# Side-chain swaps in a minibinder against an archaeal DsrE

The target is the archaeal sulfur reduction protein DsrE, or possibly one domain of it.

Target sequence: MQTRFKKLSEASNQKSLGLLFFSGPYQSQAPETACKIANAALDKGYKVQIFLYMDAANCVLENQKEIHGIFNIGSAFEKLVERGVLIRVCNLCLSVRGTAKQMMKRKSDIGGRIKRAGTPDLSKIIQETDKFLVIY

The site combines strand residues, including Tyr53 and Phe132 to Ile135, with a helical stretch from Thr119 to Gln127 and loop residues such as Phe22 and Tyr136. The 65-residue minibinder meets it with a short strand and two helices.

Starting binder: DKNNLIFLIDKKHMTDAEKKVFKLLKKMIKVHKEMEKKGADEEEMEKALDPILREIIEAIKKYSQ

Predicted structure:
Amino acid sequence: MQTRFKKLSEASNQKSLGLLFFSGPYQSQAPETACKIANAALDKGYKVQIFLYMDAANCVLENQKEIHGIFNIGSAFEKLVERGVLIRVCNLCLSVRGTAKQMMKRKSDIGGRIKRAGTPDLSKIIQETDKFLVIY
Amino acid sequence: DKNNLIFLIDKKHMTDAEKKVFKLLKKMIKVHKEMEKKGADEEEMEKALDPILREIIEAIKKYSQ
């Protein structure tokens, strides 16, 4: 089995960024800011992981309607996943909001890029990434 | 309306607010590793870590206002 040291050697040339926020789509600028930062990091060759906490879990719900003049958060996050961003969504947050069934299902199983997660997964993101940002 | 405050963890130059959040993040990692050594399952781990995450969020909210 590969050790932590071997994992570092295998990924040592690529810097990584972790993001955490907890404000929901369409109620603050944090989700849009997170998307902009993630895309900029990807443009610079970073590997990006995002943990969605509290209302931020709503960013990856299916069927967010395209409306002219409104930055569509769902579409923006779908594009991040297509670019290889790893998204970890607070499972308890989805459950207590009653929205777990509406999470982007097709994207969640492709390569494991969108997964329901808990606080231990956040702790791992903080430990593994070279830079870690909290957006609020 | 466009003021998104970003906490960047720069271990060299931190404000008092960032230092408090950083201490709590370190506590989360420490507790995580301790609980792993004890063989804690996922439910036990979440119960130990969730209060710390709530403290982090409250600290961030307090300093943003």
């Amino acid at each position: 089995m590969q050790t932590r040291f071997k994992k570092l050697s295998e990924a040592s040339n690529q810097k990584s960024l972790g993001l955490l926020f907890f404000s929901g789509p369409y109620q603050s600028q944090a989700p849009e800011t997170a998307c902009k930062i993630a895309n900029a990091a990807l443009d610079k060759g970073y590997k990006v992981q995002i943990f969605l906490y509290m209302d931020a879990a709503n960013c990856v719900l299916e069927n967010q309607k395209e409306i002219h003049g409104i930055f569509n958060i769902g579409s923006a996050f779908e594009k991040l996943v297509e670019r290889g961003v790893l998204i970890r969504v607070c499972n308890l947050c989805l459950s207590v909001r009653g929205t777990a069934k509406q999470m982007m299902k097709r994207k969640s199983d492709i390569g494991g890029r969108i997964k329901r997660a808990g606080t231990p997964d956040l702790s791992k993101i903080i430990q593994e990434t070279d830079k870690f940002l909290v957006i609020y | 309306d466009k003021n998104n405050l970003i906490f960047l963890i720069d271990k060299k130059h931190m404000t008092d607010a960032e230092k408090k959040v950083f201490k709590l993040l370190k506590k989360m990692i420490k507790v995580h590793k301790e609980m792993e050594k004890k063989g804690a399952d996922e439910e036990e781990m979440e119960k130990a870590l969730d209060p710390i995450l709530r403290e982090i969020i409250e600290a961030i909210k307090k300093y943003s206002q």

All structures and binding effects described here are computed, not measured. Each round applies swaps to the best design so far, called the reference.

## Round 1: F7G

The predicted effect of F7G on binding is an improvement, making this variant the reference. Binder Phe7 packed against target Val134 and paired with its backbone, whereas glycine only grazes target Phe132 and Leu133. Binder Leu8 gains a backbone hydrogen bond to Phe132, suggesting that removing the ring lets the strand settle into a different register.

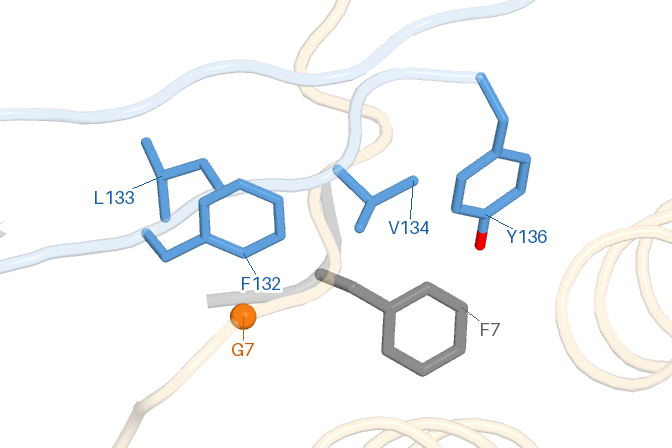
F7G near target Phe132, Leu133, Val134 and Tyr136, with the old side chain gray, the new one orange and target residues blue. These views use one predicted model apiece and draw its polar contacts as dashes; some don't hold up in repeat predictions, and the text doesn't count them.

## Round 2: M45F

Carrying M45F, the binder is predicted to bind more weakly than the reference. Both side chains rest on target Pro120, but binder His32 loses its hydrogen bond to target Gln127. The rigid ring may disturb its neighbours, and the swap is dropped.

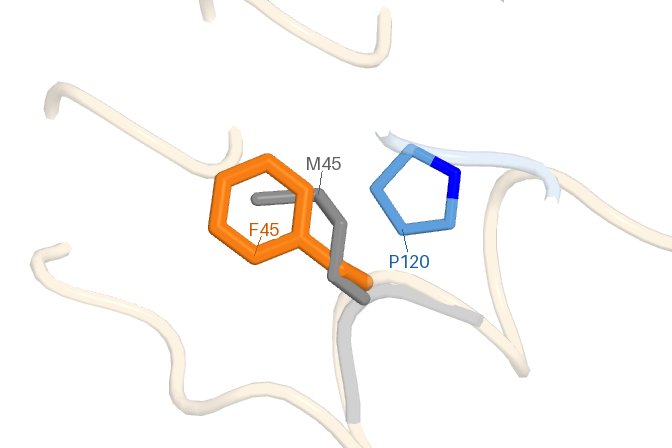
M45F beside target Pro120.

## Round 3: L5A

For the L5A variant, predicted affinity holds about steady. Binder Leu5 lay against target Ile37 and Ile135; alanine finds no lasting partner, and the binder shifts. That packing appears dispensable, but with no gain the reference stays.

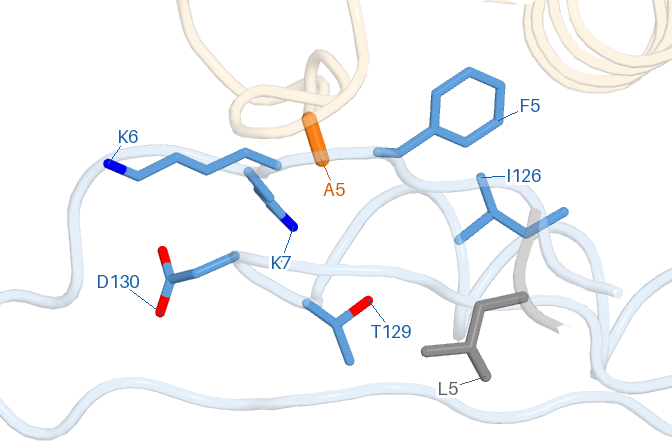
L5A, with the old binder overlaid on the new pose, near target Phe5, Lys6, Lys7, Ile126, Thr129 and Asp130.

## Round 4: D10Y, L53M

Together, D10Y and L53M are predicted to underperform the reference by far. Binder Tyr10 merely brushes target Tyr136, where aspartate had no stable contact. Binder Met53 keeps leucine's contacts with target Tyr53 and Leu122 but loses Thr119. The binder moves, and its Leu8 no longer pairs with target Phe132. Either swap could be responsible; neither is kept.

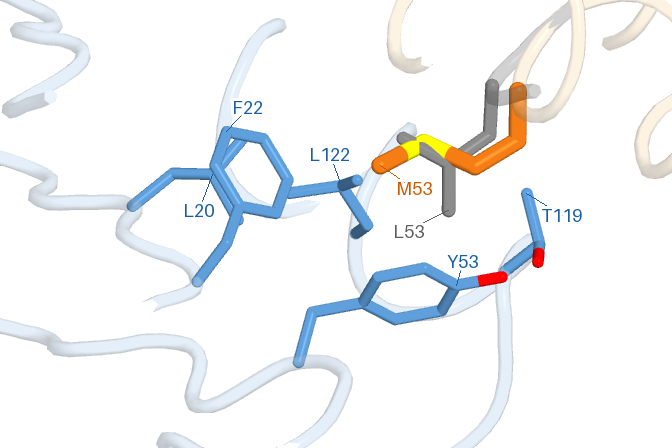
L53M among target Leu20, Phe22, Tyr53, Thr119 and Leu122.

## Round 5: L8Y, L49W, D50Q

The computed effect of L8Y, L49W and D50Q is a large reduction in binding, and all are discarded. In the reference, binder Leu8 pairs with target Phe132, binder Leu49 covers target Thr119 and Pro120, and binder Asp50 hydrogen-bonds to Thr119. The variant cannot be placed reliably, so crowding by the larger side chains is only a conjecture.

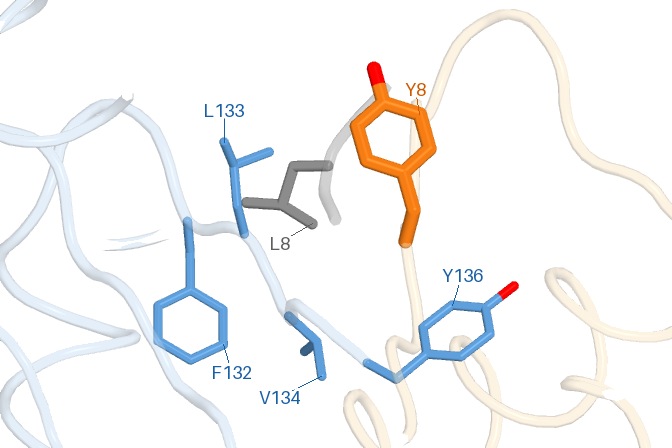
L8Y, overlaid on the earlier pose, near target Phe132, Leu133, Val134 and Tyr136.

## Round 6: L8G, I29V, I57V

With L8G, I29V and I57V, the modelled interaction is stronger than the reference's, and all three carry forward. Binder Gly8 gives up the backbone bond to target Phe132. The valines preserve the isoleucines' contacts: binder Val29 with target Ile126 and Gln127, and binder Val57 with target Phe22, Tyr53 and Met54. Binder Leu25 gains target Ile126, while binder Met28 trades target Thr119 for Leu122. Smaller side chains may let the helices seat better, though no swap can be credited individually.

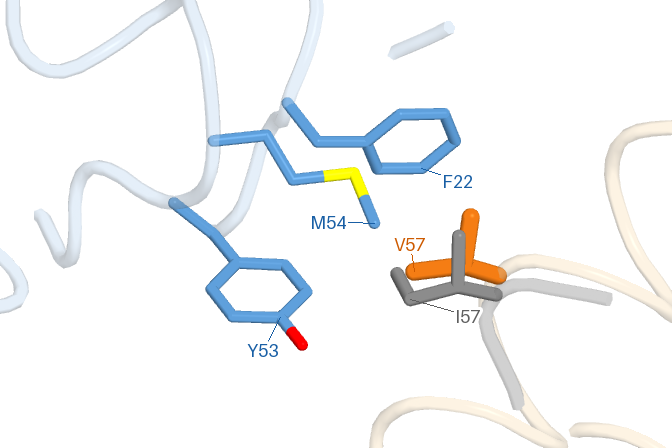
I57V against target Phe22, Tyr53 and Met54.

## Round 7: L49H

For L49H, predicted affinity declines sharply, so leucine stays. Binder His49 still covers target Thr119 and Pro120 and adds a hydrogen bond to Ser123, but binder His32 loses its bonds to target Ser123 and Gln127. The polar ring seems to compete with an established partner in a space better suited to leucine.

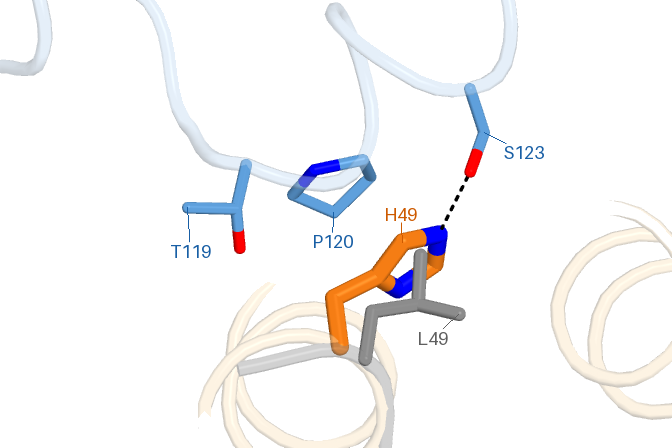
L49H beside target Thr119, Pro120 and Ser123.

## Round 8: N4D, K26E, I60Y

The set N4D, K26E and I60Y falls below the reference in predicted binding and is dropped. Binder Asp4 loses asparagine's packing and backbone bond with target Tyr136, and binder Glu26 skims target Met1 and Arg4, where lysine had no steady partner. Binder Tyr60 retains isoleucine's contacts with target Phe22, Val134 and Tyr136. The pose changes and binder Ile6 also leaves Tyr136, so a loosened strand is one plausible cause.

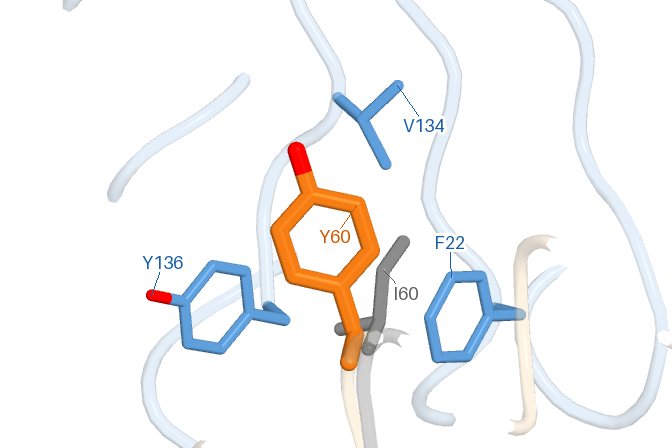
I60Y against target Phe22, Val134 and Tyr136.

## Round 9: L5F, L53F, I60L

Judged against the reference, L5F, L53F and I60L reduce predicted binding and are not adopted. Binder Phe5 adds target Thr33 to leucine's contacts, binder Phe53 adds target Leu20 and Phe22, and binder Leu60 loses target Val134. The rings reach more of the target without the design benefiting, and the contacts do not identify the costly swap.

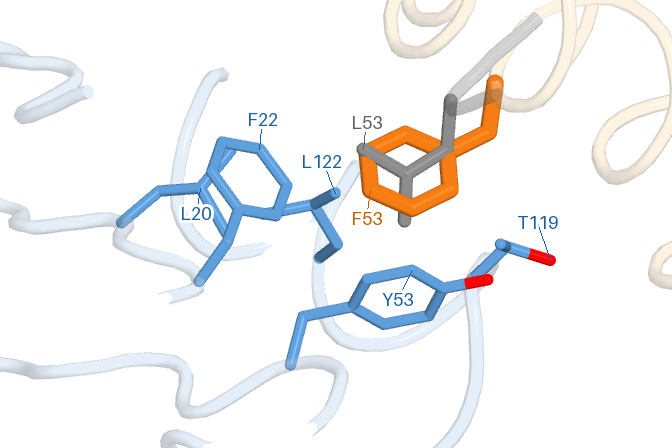
L53F among target Leu20, Phe22, Tyr53, Thr119 and Leu122.

## Round 10: L5F, V29H

Carrying L5F and V29H, the binder is expected to bind far more weakly, and the reference stands. No dependable pose emerges. Binder Leu5 had contacted target Ile37 and Ile135, and binder Val29 target Ile126 and Gln127. A larger, polar histidine may fit poorly against Ile126, but this round cannot separate the swaps.

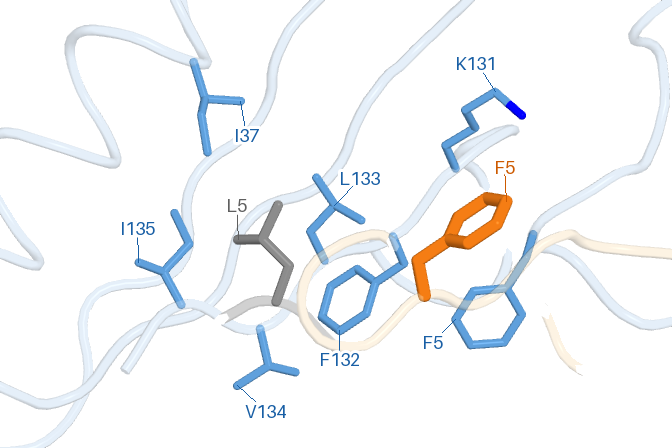
L5F, overlaid on the earlier pose, near target Phe5, Ile37 and Lys131 through Ile135.

## Round 11: S64A

With S64A, computed affinity is essentially unchanged, and the reference keeps serine. Both residues lie against target Tyr136, and binder Lys61 picks up target Phe22. The serine hydroxyl appears unnecessary.

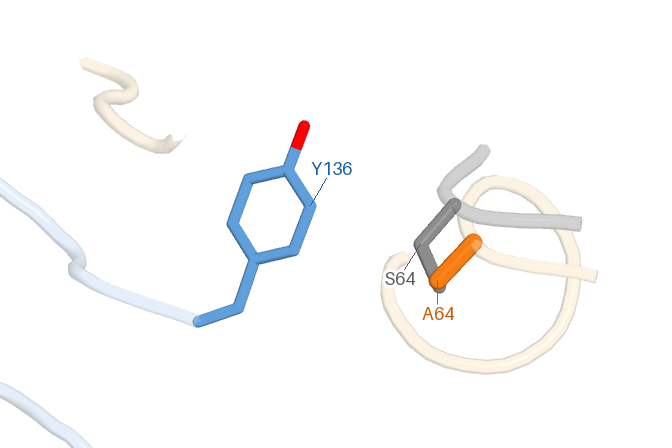
S64A beside target Tyr136.

## Round 12: K11A, V57A, I60M

The combination K11A, V57A and I60M trails the reference badly in predicted binding and is discarded. Binder position 11 makes no steady contact either way, and binder Met60 keeps isoleucine's partners. Binder Ala57 loses target Tyr53, the pose shifts, and binder Ile6 leaves target Tyr136. Alanine may underfill the hydrophobic patch, although its effect is not isolated.

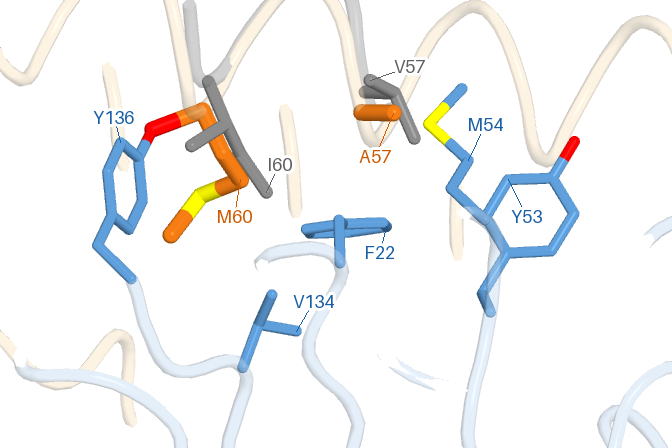
V57A and I60M near target Phe22, Tyr53, Met54, Val134 and Tyr136.

## Round 13: L5F

The predicted effect of L5F alone is neutral, leaving the reference unchanged. Binder Phe5 rests on target Leu133 instead of Ile37 and Ile135. Position 5 thus tolerates both smaller and larger residues, implicating the accompanying swaps in rounds 9 and 10, alone or in combination with L5F.

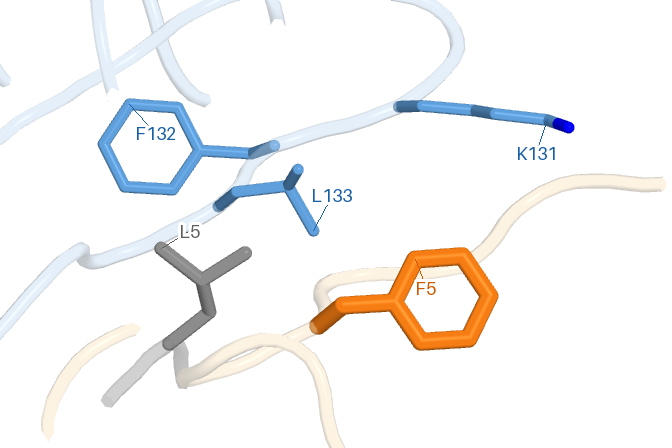
L5F, with the old binder overlaid on the new pose, near target Lys131, Phe132 and Leu133.

## Round 14: K26H

Carrying K26H, the binder roughly matches the reference in modelled binding, so lysine stays. Neither side chain holds a target contact, which probably explains the indifference. Binder Lys33 gains target Gln127 without evident benefit.

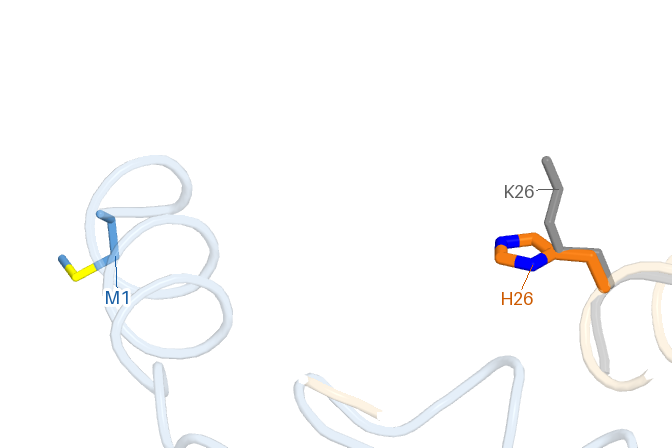
K26H with target Met1.

## Round 15: L53E

For L53E, predicted affinity falls steeply, and the swap is dropped. Binder Glu53 hydrogen-bonds to target Tyr53 and still touches Thr119, but loses Leu122. The binder shifts, surrendering contacts with target Pro120 and Phe132 while making others. One hydrogen bond probably cannot repay placing a charge in this hydrophobic patch.

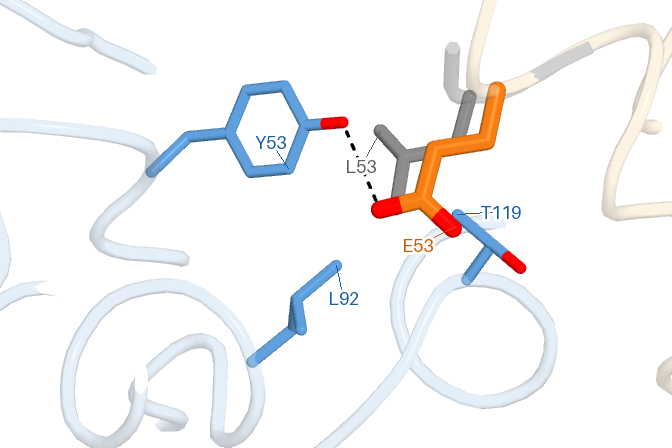
L53E, with the old binder overlaid on the new pose, near target Tyr53, Leu92 and Thr119.

## Round 16: L25A, M45R, L49I

Together, L25A, M45R and L49I are predicted to perform far below the reference, and none is retained. Binder Leu25 had covered target Ile126 and Phe132, binder Met45 target Pro120, and binder Leu49 target Thr119 and Pro120. With no trustworthy pose, lost bulk, added charge and altered branching all remain possible causes.

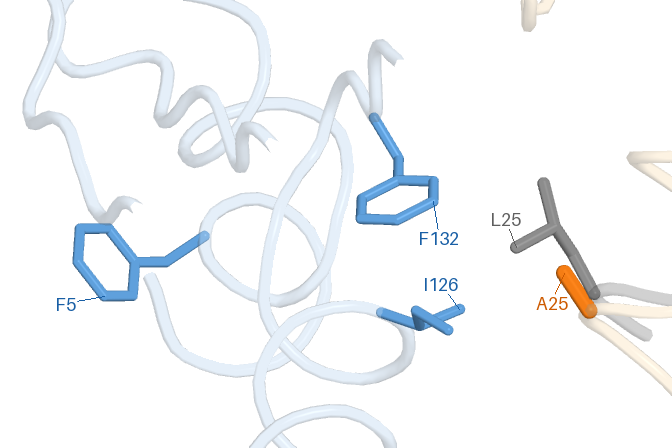
L25A near target Phe5, Ile126 and Phe132.

## Round 17: E42Y, I60L

The effect of E42Y and I60L is improved predicted binding, and this variant becomes the reference. Binder Glu42 had no steady contact, whereas tyrosine packs against target Pro120 and Asp121 and hydrogen-bonds to Asp121 and the Gly118 backbone. Binder Leu60 keeps target Phe22 and Tyr136 but loses Val134, and binder Met45 leaves Pro120. Tyrosine, replacing an acid near an acidic target residue, is the likelier contributor, although it is never tested alone.

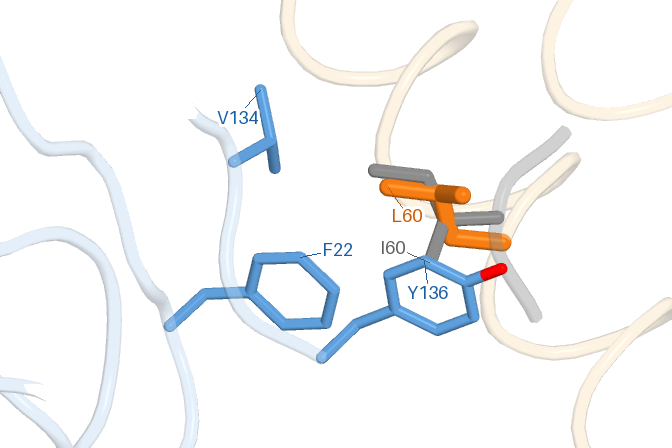
I60L near target Phe22, Val134 and Tyr136.

## Round 18: D50E, L60F

With D50E and L60F, the modelled interaction is weaker than the reference's, and neither is kept. The longer binder Glu50 hydrogen-bonds to target Tyr53 instead of Thr119, while binder Phe60 regains target Val134. Losing the Thr119 bond or accommodating the ring could each explain the decline.

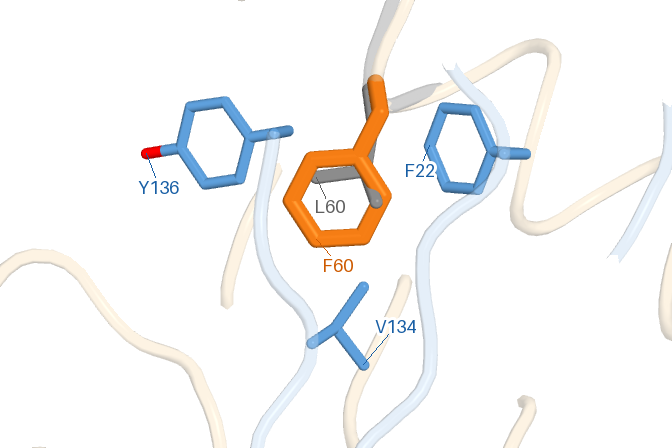
L60F against target Phe22, Val134 and Tyr136.

## The resulting design

The best design is that of round 17, carrying F7G, L8G, I29V, E42Y, I57V and I60L. It is predicted to bind far better than the start, with a confidently modelled interface.

Final binder: DKNNLIGGIDKKHMTDAEKKVFKLLKKMVKVHKEMEKKGADYEEMEKALDPILREIVEALKKYSQ

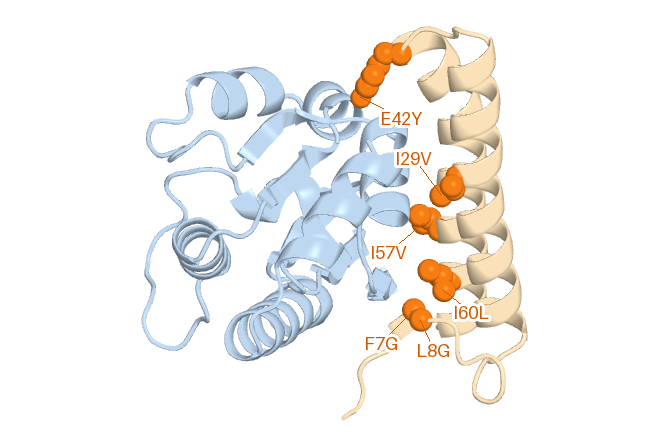
The final complex, with the target pale blue, the binder pale orange and side chains that differ from the start as orange spheres.

## What the target asks of a binder

The predictions favor a strand whose backbone pairs with target Tyr136 and Val134 through binder Asn4 and Ile6, followed by glycines at positions 7 and 8. Binder positions 5, 26 and 64 tolerate the single swaps tried.

The helices are best served by moderately sized aliphatic side chains. Binder Leu49 covers target Thr119 and Pro120, while binder Leu53, Val57 and Leu60 span the patch formed by target Leu122, Tyr53, Met54, Phe22 and Tyr136. Binder Leu25 and Val29 meet target Phe132 and Ile126.

Polar groups complete the modelled interface: binder His32 bonds to target Ser123 and Gln127, binder Glu36 forms a salt bridge with target Lys124, binder Asp50 bonds to target Thr119, and binder Tyr42 engages target Gly118 and Asp121.

The predictions argue most directly against phenylalanine at binder position 45, histidine at 49 and glutamate at 53. Histidine at 29, alanine at 25 or 57, and aromatic rings at 53 or 60 are suspect only through combined swaps. An added hydrogen bond is not favored when it costs established bonds or hydrophobic packing.